The target was a helix-turn-helix domain-containing protein from Verrucomicrobiota.

Target sequence: METSLSTESKPKLVDANGLLEVLFDKSSRPSVRWVRQMQAQRKIPYVKIGHLVRFDVEEVRQALSENCTVNPRRR

Starting nanobody, numbered sequentially along the chain: QVQLVETGGGLVQAGGSLRLSCAASGSTSSILTNGWFRQAPGKEREFVATILIYNGNTYYADSVKGRFTISRDNGKNMVYLQMHSLKPEDTAIYYCAAALKITPYNAGAFNYWGQGTQVTVSS

The predicted pose of the binder on its target:
């Protein structure tokens, strides 16, 4: 990913651990199982490159932000 | 860039209620956590409440649990803090905050902060 393809910032593809590092602060970071659950629930986009699974962080952020309308808990 | 503006602060008697509102504008689609923090004079900023956008889970400081409720209106980019049974120790400047990370408690992980609104609870 060394060559610029546009005038905008380049997409960053990361593996599951890289995604967790970007999405969670260290004190609240879950295991890779969280990523697999979000994939299985179709809550986050991913890209297959051969046998590898990769994530575009900004697409994941948008998907997570768009999927939630939730009433607060009471009690 | 995200801008946050708090409203709803004021003076209230102990036992009373207030509802704080936070209007978000700008690039709000990347926000993953909304939160409220407060700072009393001479004290460090403390966590009050957060809501995780992706699943709607909420988290509260023990000192406000059962009395305060954080909520969010997805369609209006609004975040609220409903406060009941207010006590003089709730007196503080209240800050709305937003994070690009999923973070239930850590103020250091929040990227955007409002200018704050004063809440004063008289005895």
């Amino acid at each position: 990913m060394e060559t610029s393809l546009s005038t905008e910032s380049k997409p960053k593809l990361v593996d599951a651990n890289g995604l967790l590092e970007v999405l969670f602060d260290k004190s609240s970071r879950p295991s890779v199982r969280w990523v697999r659950q979000m994939q299985a629930q179709r809550k986050i986009p991913y890209v297959k490159i051969g046998h590898l699974v990769r994530f575009d962080v900004e697409e994941v952020r948008q998907a997570l932000s768009e999927n939630c309308t939730v009433n607060p808990r009471r009690r | 860039q995200v801008q946050l503006v708090e409203t709803g602060g004021g003076l209230v008697q102990a036992g009373g209620s207030l509802r704080l509102s936070c209007a978000a504008s700008g690039s709000t689609s990347s926000i993953l956590t909304n939160g409220w923090f407060r700072q009393a004079p001479g004290k460090e900023r403390e966590f009050v409440a957060t809501i995780l956008i992706y699943n709607g889970n909420t988290y509260y400081a023990d000192s406000v649990k059962g009395r305060f409720t954080i909520s969010r209106d997805n369609g209006k980019n609004m975040v609220y803090l409903q406060m009941h049974s207010l006590k003089p120790e709730d007196t503080a400047i209240y800050y709305c905050a937003a994070a690009l990370k999923i973070t239930p408690y850590n103020a250091g992980a929040f990227n955007y902060w409002g200018q704050g609104t004063q809440v004063t609870v008289s005895s």

All structures and binding outcomes here were predicted by computation, and none was measured in an assay.

## Step 1: L100R

In the binder's CDR3, L100 made a backbone hydrogen bond to target R61. With L100R the modelled interface improved, and this design became the reference. Arginine kept that bond, lay against R61 and formed a salt bridge with target E58, which probably outweighed the repulsion between the two arginines.

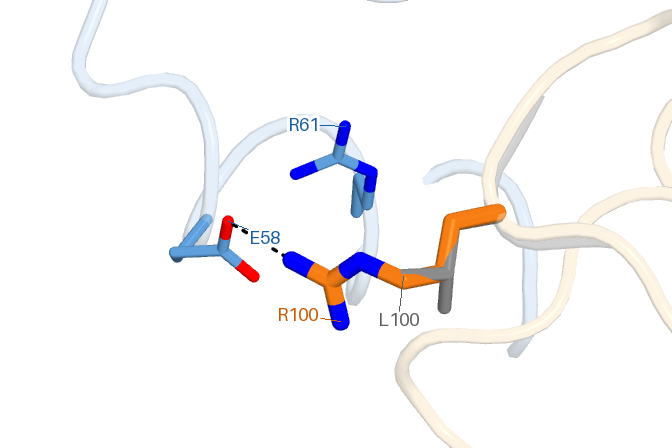
L100R beside target E58 and R61, with the old side chain gray, the new one orange and target residues blue. Throughout, dashed lines are the polar contacts of just the one model drawn; the text follows the consensus of the predictions, so the two can differ.

## Step 2: L52F + P104E

L52 in CDR2 had no steady target contact, while P104 in CDR3 rested on target S28. The double mutant was a better predicted binder, and both mutations were carried forward. F52 still lacked a steady contact, but E104 made a backbone hydrogen bond to S28. Binder I102 gained a backbone bond to target D25 while losing contacts with S28 and W34. Removing proline may have let the loop resettle, though neither mutation was tried alone.

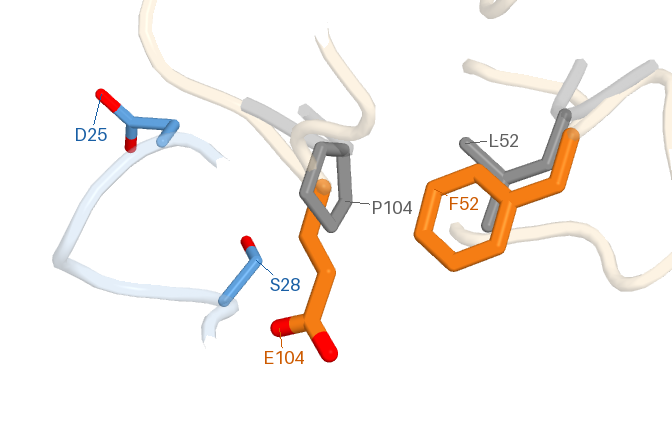
P104E and L52F with target D25 and S28.

## Step 3: S30N + Y54E

S30 in CDR1 grazed target R61 and S65. Y54 in CDR2 hydrogen-bonded to target W34 and lay against W34, M38 and L64. The modelled interface deteriorated sharply. N30 leaned on R61, and E54 formed a salt bridge with target K43 but kept only L64 of the old contacts. The new ion pair probably could not replace an aromatic ring covering a hydrophobic patch.

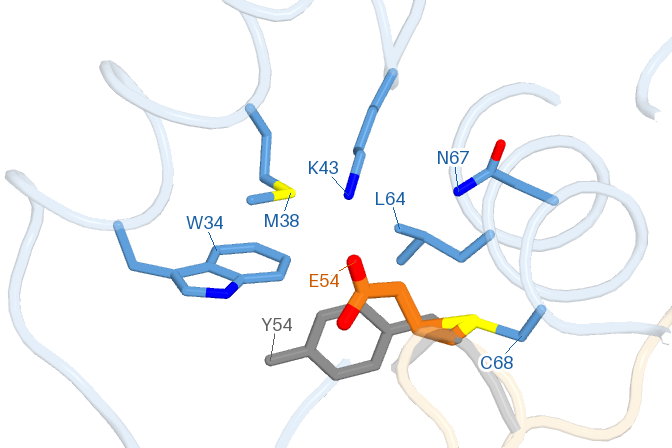
Y54E among target W34, M38, K43 and L64.

## Step 4: L32E + A109Y

L32 in CDR1 nestled against target R61, L64 and S65, and A109 in CDR3 touched target D25. The variant was a much poorer predicted binder and could not be placed reliably on the target. A charge beside L64 or a bulky ring beside D25 could each have been responsible.

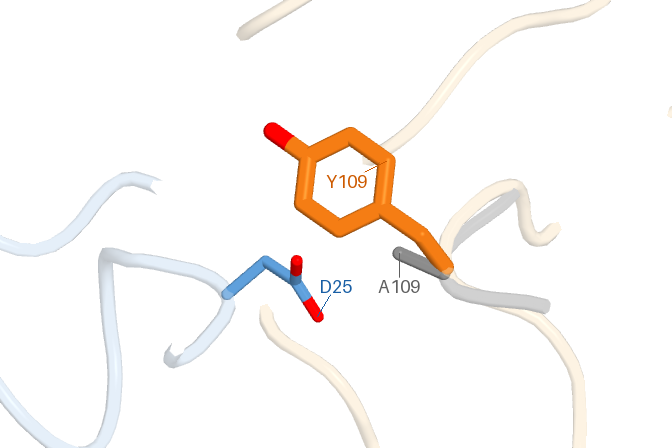
A109Y near target D25, with the variant laid onto the earlier design's pose.

## Step 5: S30N + Y105S

Binder S30 only brushed target R61 and S65, as Y105 in CDR3 did target S27. Predicted binding stayed about the same, so the reference stood. N30 remained marginal and S105 had no steady contact. Both positions appeared peripheral, which pointed to Y54E as the likelier cause of the loss in step 3.

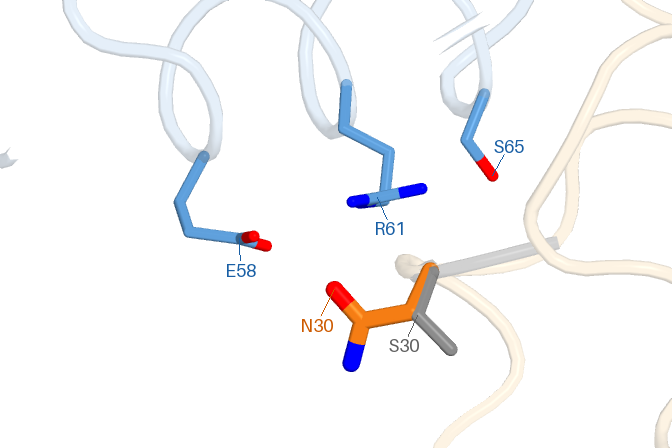
S30N near target E58, R61 and S65.

## Step 6: R100G + Y105F

Binder R100 held the salt bridge to target E58 and lay along R61, while Y105 skimmed target S27. This time the modelled interface deteriorated. G100 retained only the backbone bond to R61, and F105 sat much as tyrosine had. Since position 105 had tolerated serine, losing the arginine side chain was the more plausible cause.

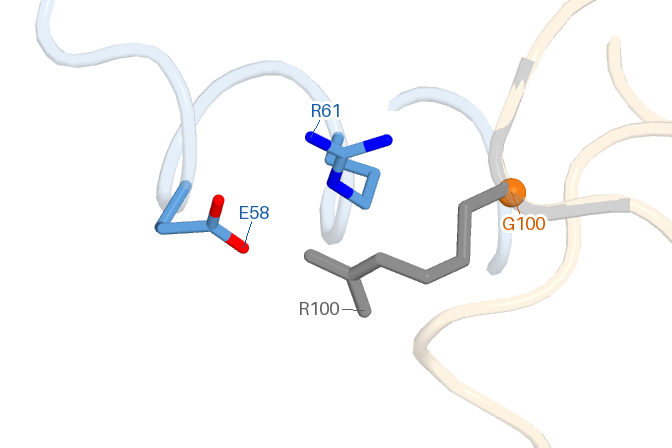
R100G with target E58 and R61.

## Step 7: S29H

S29 in CDR1 hydrogen-bonded through its backbone to target S65. Histidine left the modelled interface essentially unchanged and was not adopted. It made the same bond, as might be expected of a contact that needs no particular side chain.

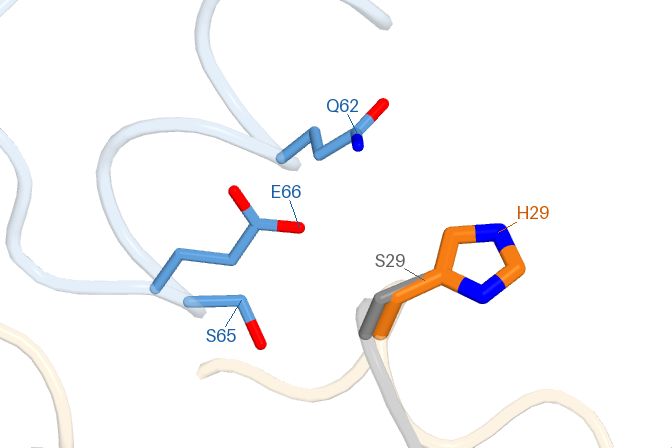
S29H near target Q62, S65 and E66.

## Step 8: A109T

The methyl group of binder A109 rested against target D25. The mutant was neither a better nor a poorer predicted binder, and alanine stayed. T109 hydrogen-bonded to D25, but an exposed polar bond may gain little over the bonds to water that it replaces.

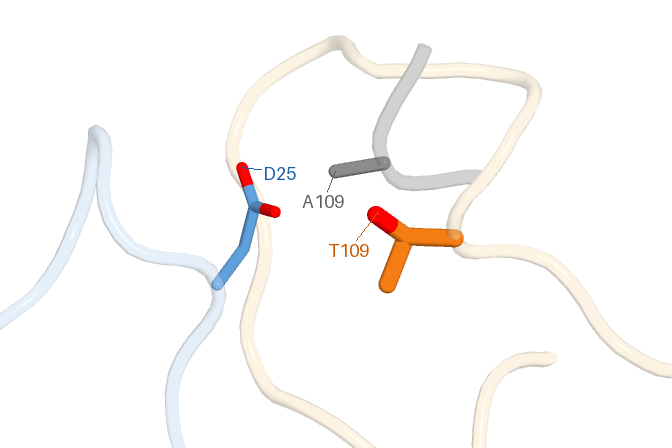
A109T beside target D25.

## Step 9: R100L + E104P

These mutations restored two starting residues, removing binder R100's salt bridge to target E58 and E104's backbone bond to target S28. The result was a far poorer predicted binder. L100 kept just its backbone bond to R61, P104 rested on S28 again, and binder I102, T103 and A109 each lost a contact with target D25. F52 was still present, so the grip on D25 seemed to depend more on removing the proline.

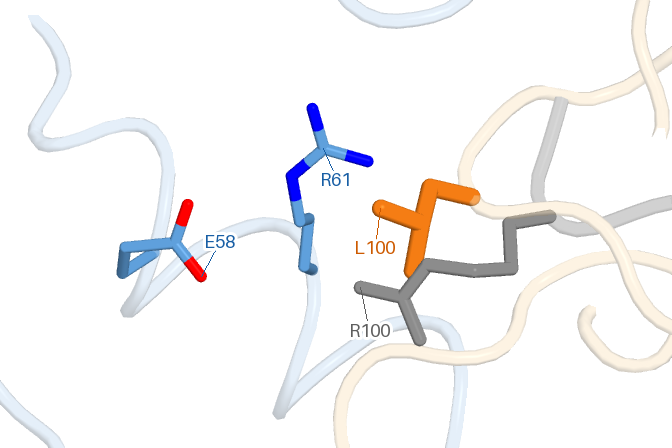
R100L with target E58 and R61.

## Step 10: I102L

I102 in CDR3 made backbone-to-backbone hydrogen bonds with target L23 and D25, and its side chain lay on target F24. The modelled interface held about level, and the reference was retained. Leucine reproduced all these contacts, suggesting that the site accepted differently shaped aliphatic groups.

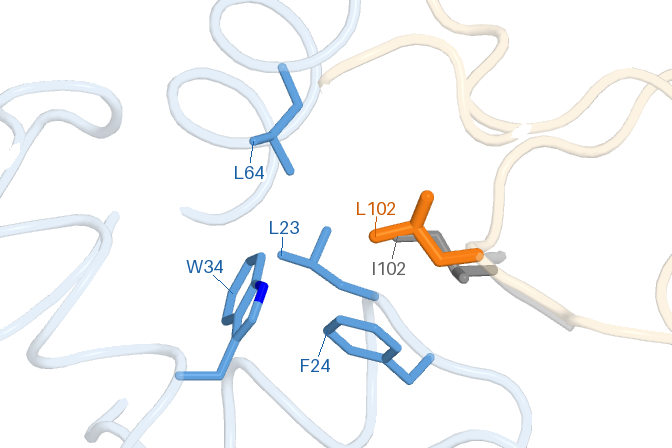
I102L among target L23, F24, W34 and L64.

## Step 11: S29N + T103E

Binder S29 supplied a backbone bond to target S65, and T103 in CDR3 touched and hydrogen-bonded to target D25. Together the mutations gave a poorer predicted binder. N29 made only glancing contacts. E103 bonded to target S27 and S28 but brought its negative charge close to D25, and binder I102 and N106 lost their bonds to that aspartate. Repulsion was a likely cause, although S29N may have contributed.

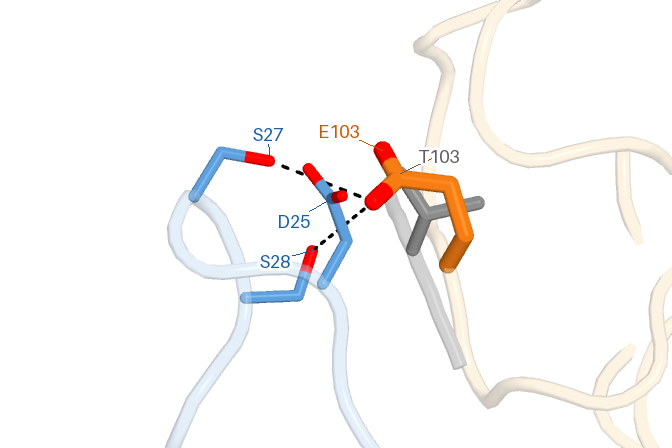
T103E near target D25, S27 and S28.

## Step 12: S30W + I102N

Binder S30 lay at the fringe of target R61 and S65, whereas I102 covered target F24 and paired with the backbone of L23 and D25. The modelled interface deteriorated greatly, and no dependable binding arrangement emerged. A polar amide may have suited F24 poorly, or tryptophan may have crowded the target helix.

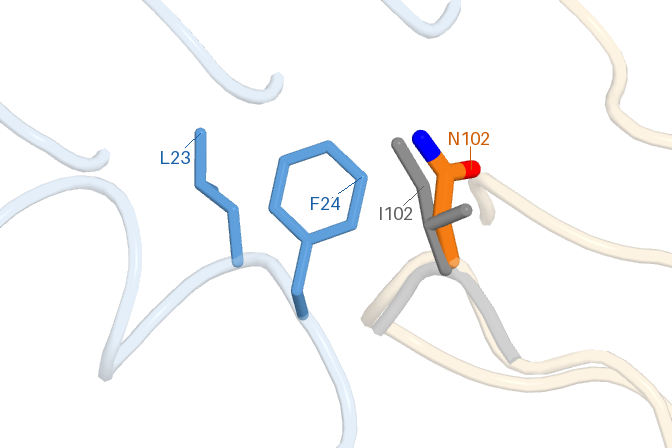
I102N by target L23 and F24, with the variant overlaid on the earlier design's pose.

## Step 13: L32Q + K101M

Binder L32 sat against target R61, L64 and S65, and K101 in CDR3 stretched across target L23 and F24. A much poorer predicted binder resulted, with its position on the target uncertain. As in step 4, a polar group had replaced L32, perhaps spoiling a hydrophobic contact. Losing the lysine's charge near target D25 could also have mattered.

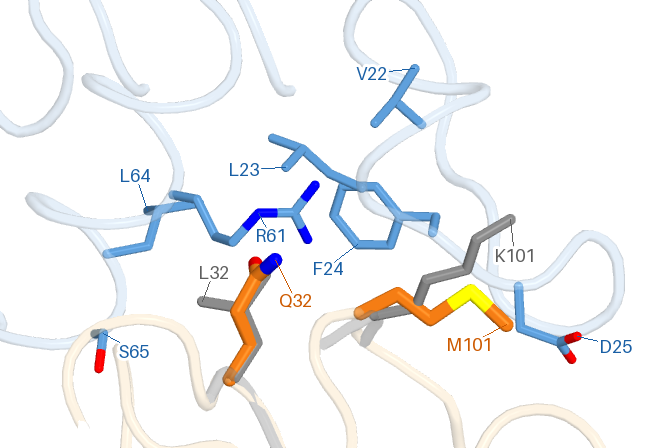
K101M and L32Q near target L23, F24, D25, R61 and L64, with the variant laid onto the earlier design's pose.

## Step 14: I31M + I102V

I31 in CDR1 bonded through its backbone to target S65, and binder I102 engaged target L23, F24 and D25. The modelled interface improved, making this the new reference. M31 and V102 preserved their predecessors' contacts, while binder S29 gained contact with target Q62 and E66, and L32 reached L23. Binder Y54 lost its hydrogen bond to W34 and its contact with M38, and E104 lost its backbone bond to S28. A small shift in seating may explain the gain, which could not be assigned to either mutation.

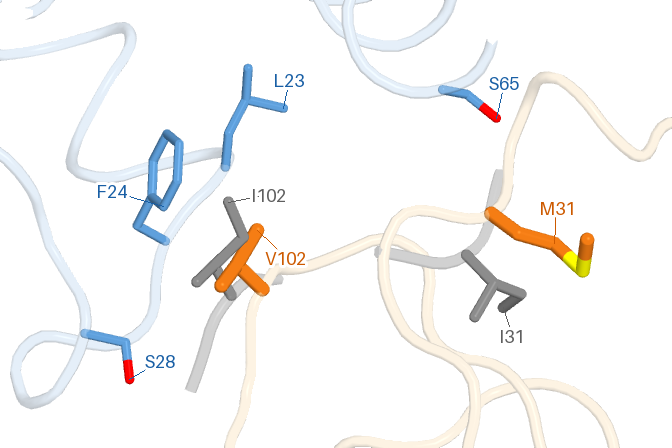
I102V and I31M with target L23, F24, S28 and S65.

## Step 15: L32I + E104M

Binder L32 now touched target L23, R61, L64 and S65, and E104 still had a hydrogen bond to target S28. Changing both made a poorer predicted binder. I32 no longer reached L23, M104 traded the S28 bond for contact with target S27, and binder S29 slipped off target E66. Isoleucine's earlier branching or the missing polar bond could have accounted for the decline.

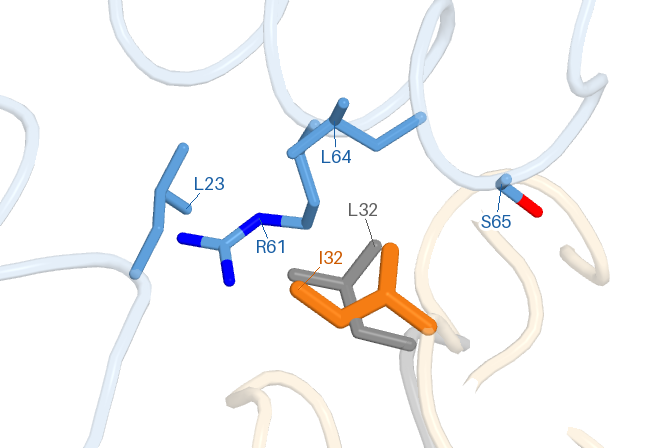
L32I among target L23, R61, L64 and S65.

## Step 16: L32I + V102K

Binder L32 spanned target L23 and the helix bearing L64, while V102 lay on target F24 and bonded to the L23 and D25 backbone. The modelled interface deteriorated severely, leaving no trustworthy placement of the nanobody. L32I had accompanied a smaller loss in step 15, so a long, charged lysine against F24 probably added to the damage.

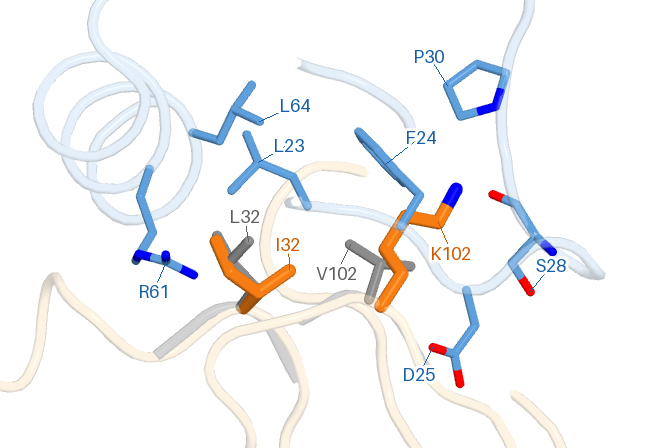
L32I and V102K near target L23, F24, D25, R61 and L64, with the variant overlaid on the earlier design's pose.

## The resulting design

The best design came from step 14 and carried I31M + L52F + L100R + I102V + P104E. It was a far better predicted binder than the start, with a confidently modelled interface.

Final sequence: QVQLVETGGGLVQAGGSLRLSCAASGSTSSMLTNGWFRQAPGKEREFVATIFIYNGNTYYADSVKGRFTISRDNGKNMVYLQMHSLKPEDTAIYYCAAARKVTEYNAGAFNYWGQGTQVTVSS

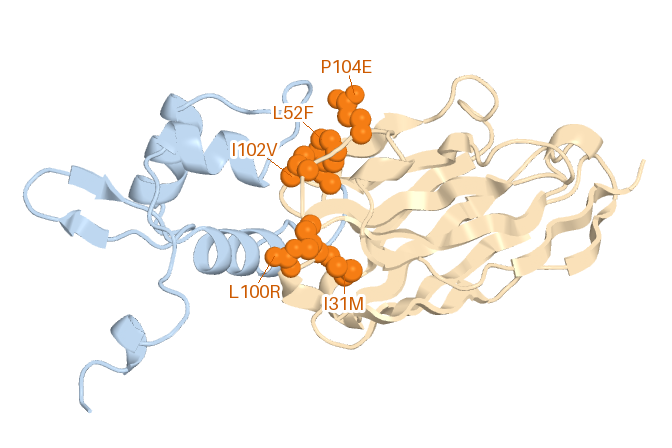
The whole final complex, with the target pale blue, the binder pale orange and side chains that differ from the start as orange spheres.

Along the target's L23 to S28 stretch, the predictions favored backbone pairing with CDR3. Binder position 102 suited valine, isoleucine or leucine against target F24. Beside it, binder K101 and T103 engaged target D25, with a salt bridge and a hydrogen bond in the final model, and E104 bonded to target S28.

At the target's E58 to E66 helix, the predictions favored arginine at binder position 100 to pair with E58, leucine at 32 against L23 and L64, and CDR1 backbone bonds to S65. An aromatic ring at binder position 54 covered target F24, W34 and L64. Binder positions 29, 30, 105 and 109 tolerated some substitutions without predicted gain.

The changes to avoid, though inferred from paired mutations, were polar or charged residues at binder positions 32 and 102, glutamate at 54 or 103, proline at 104, and loss of the arginine at 100.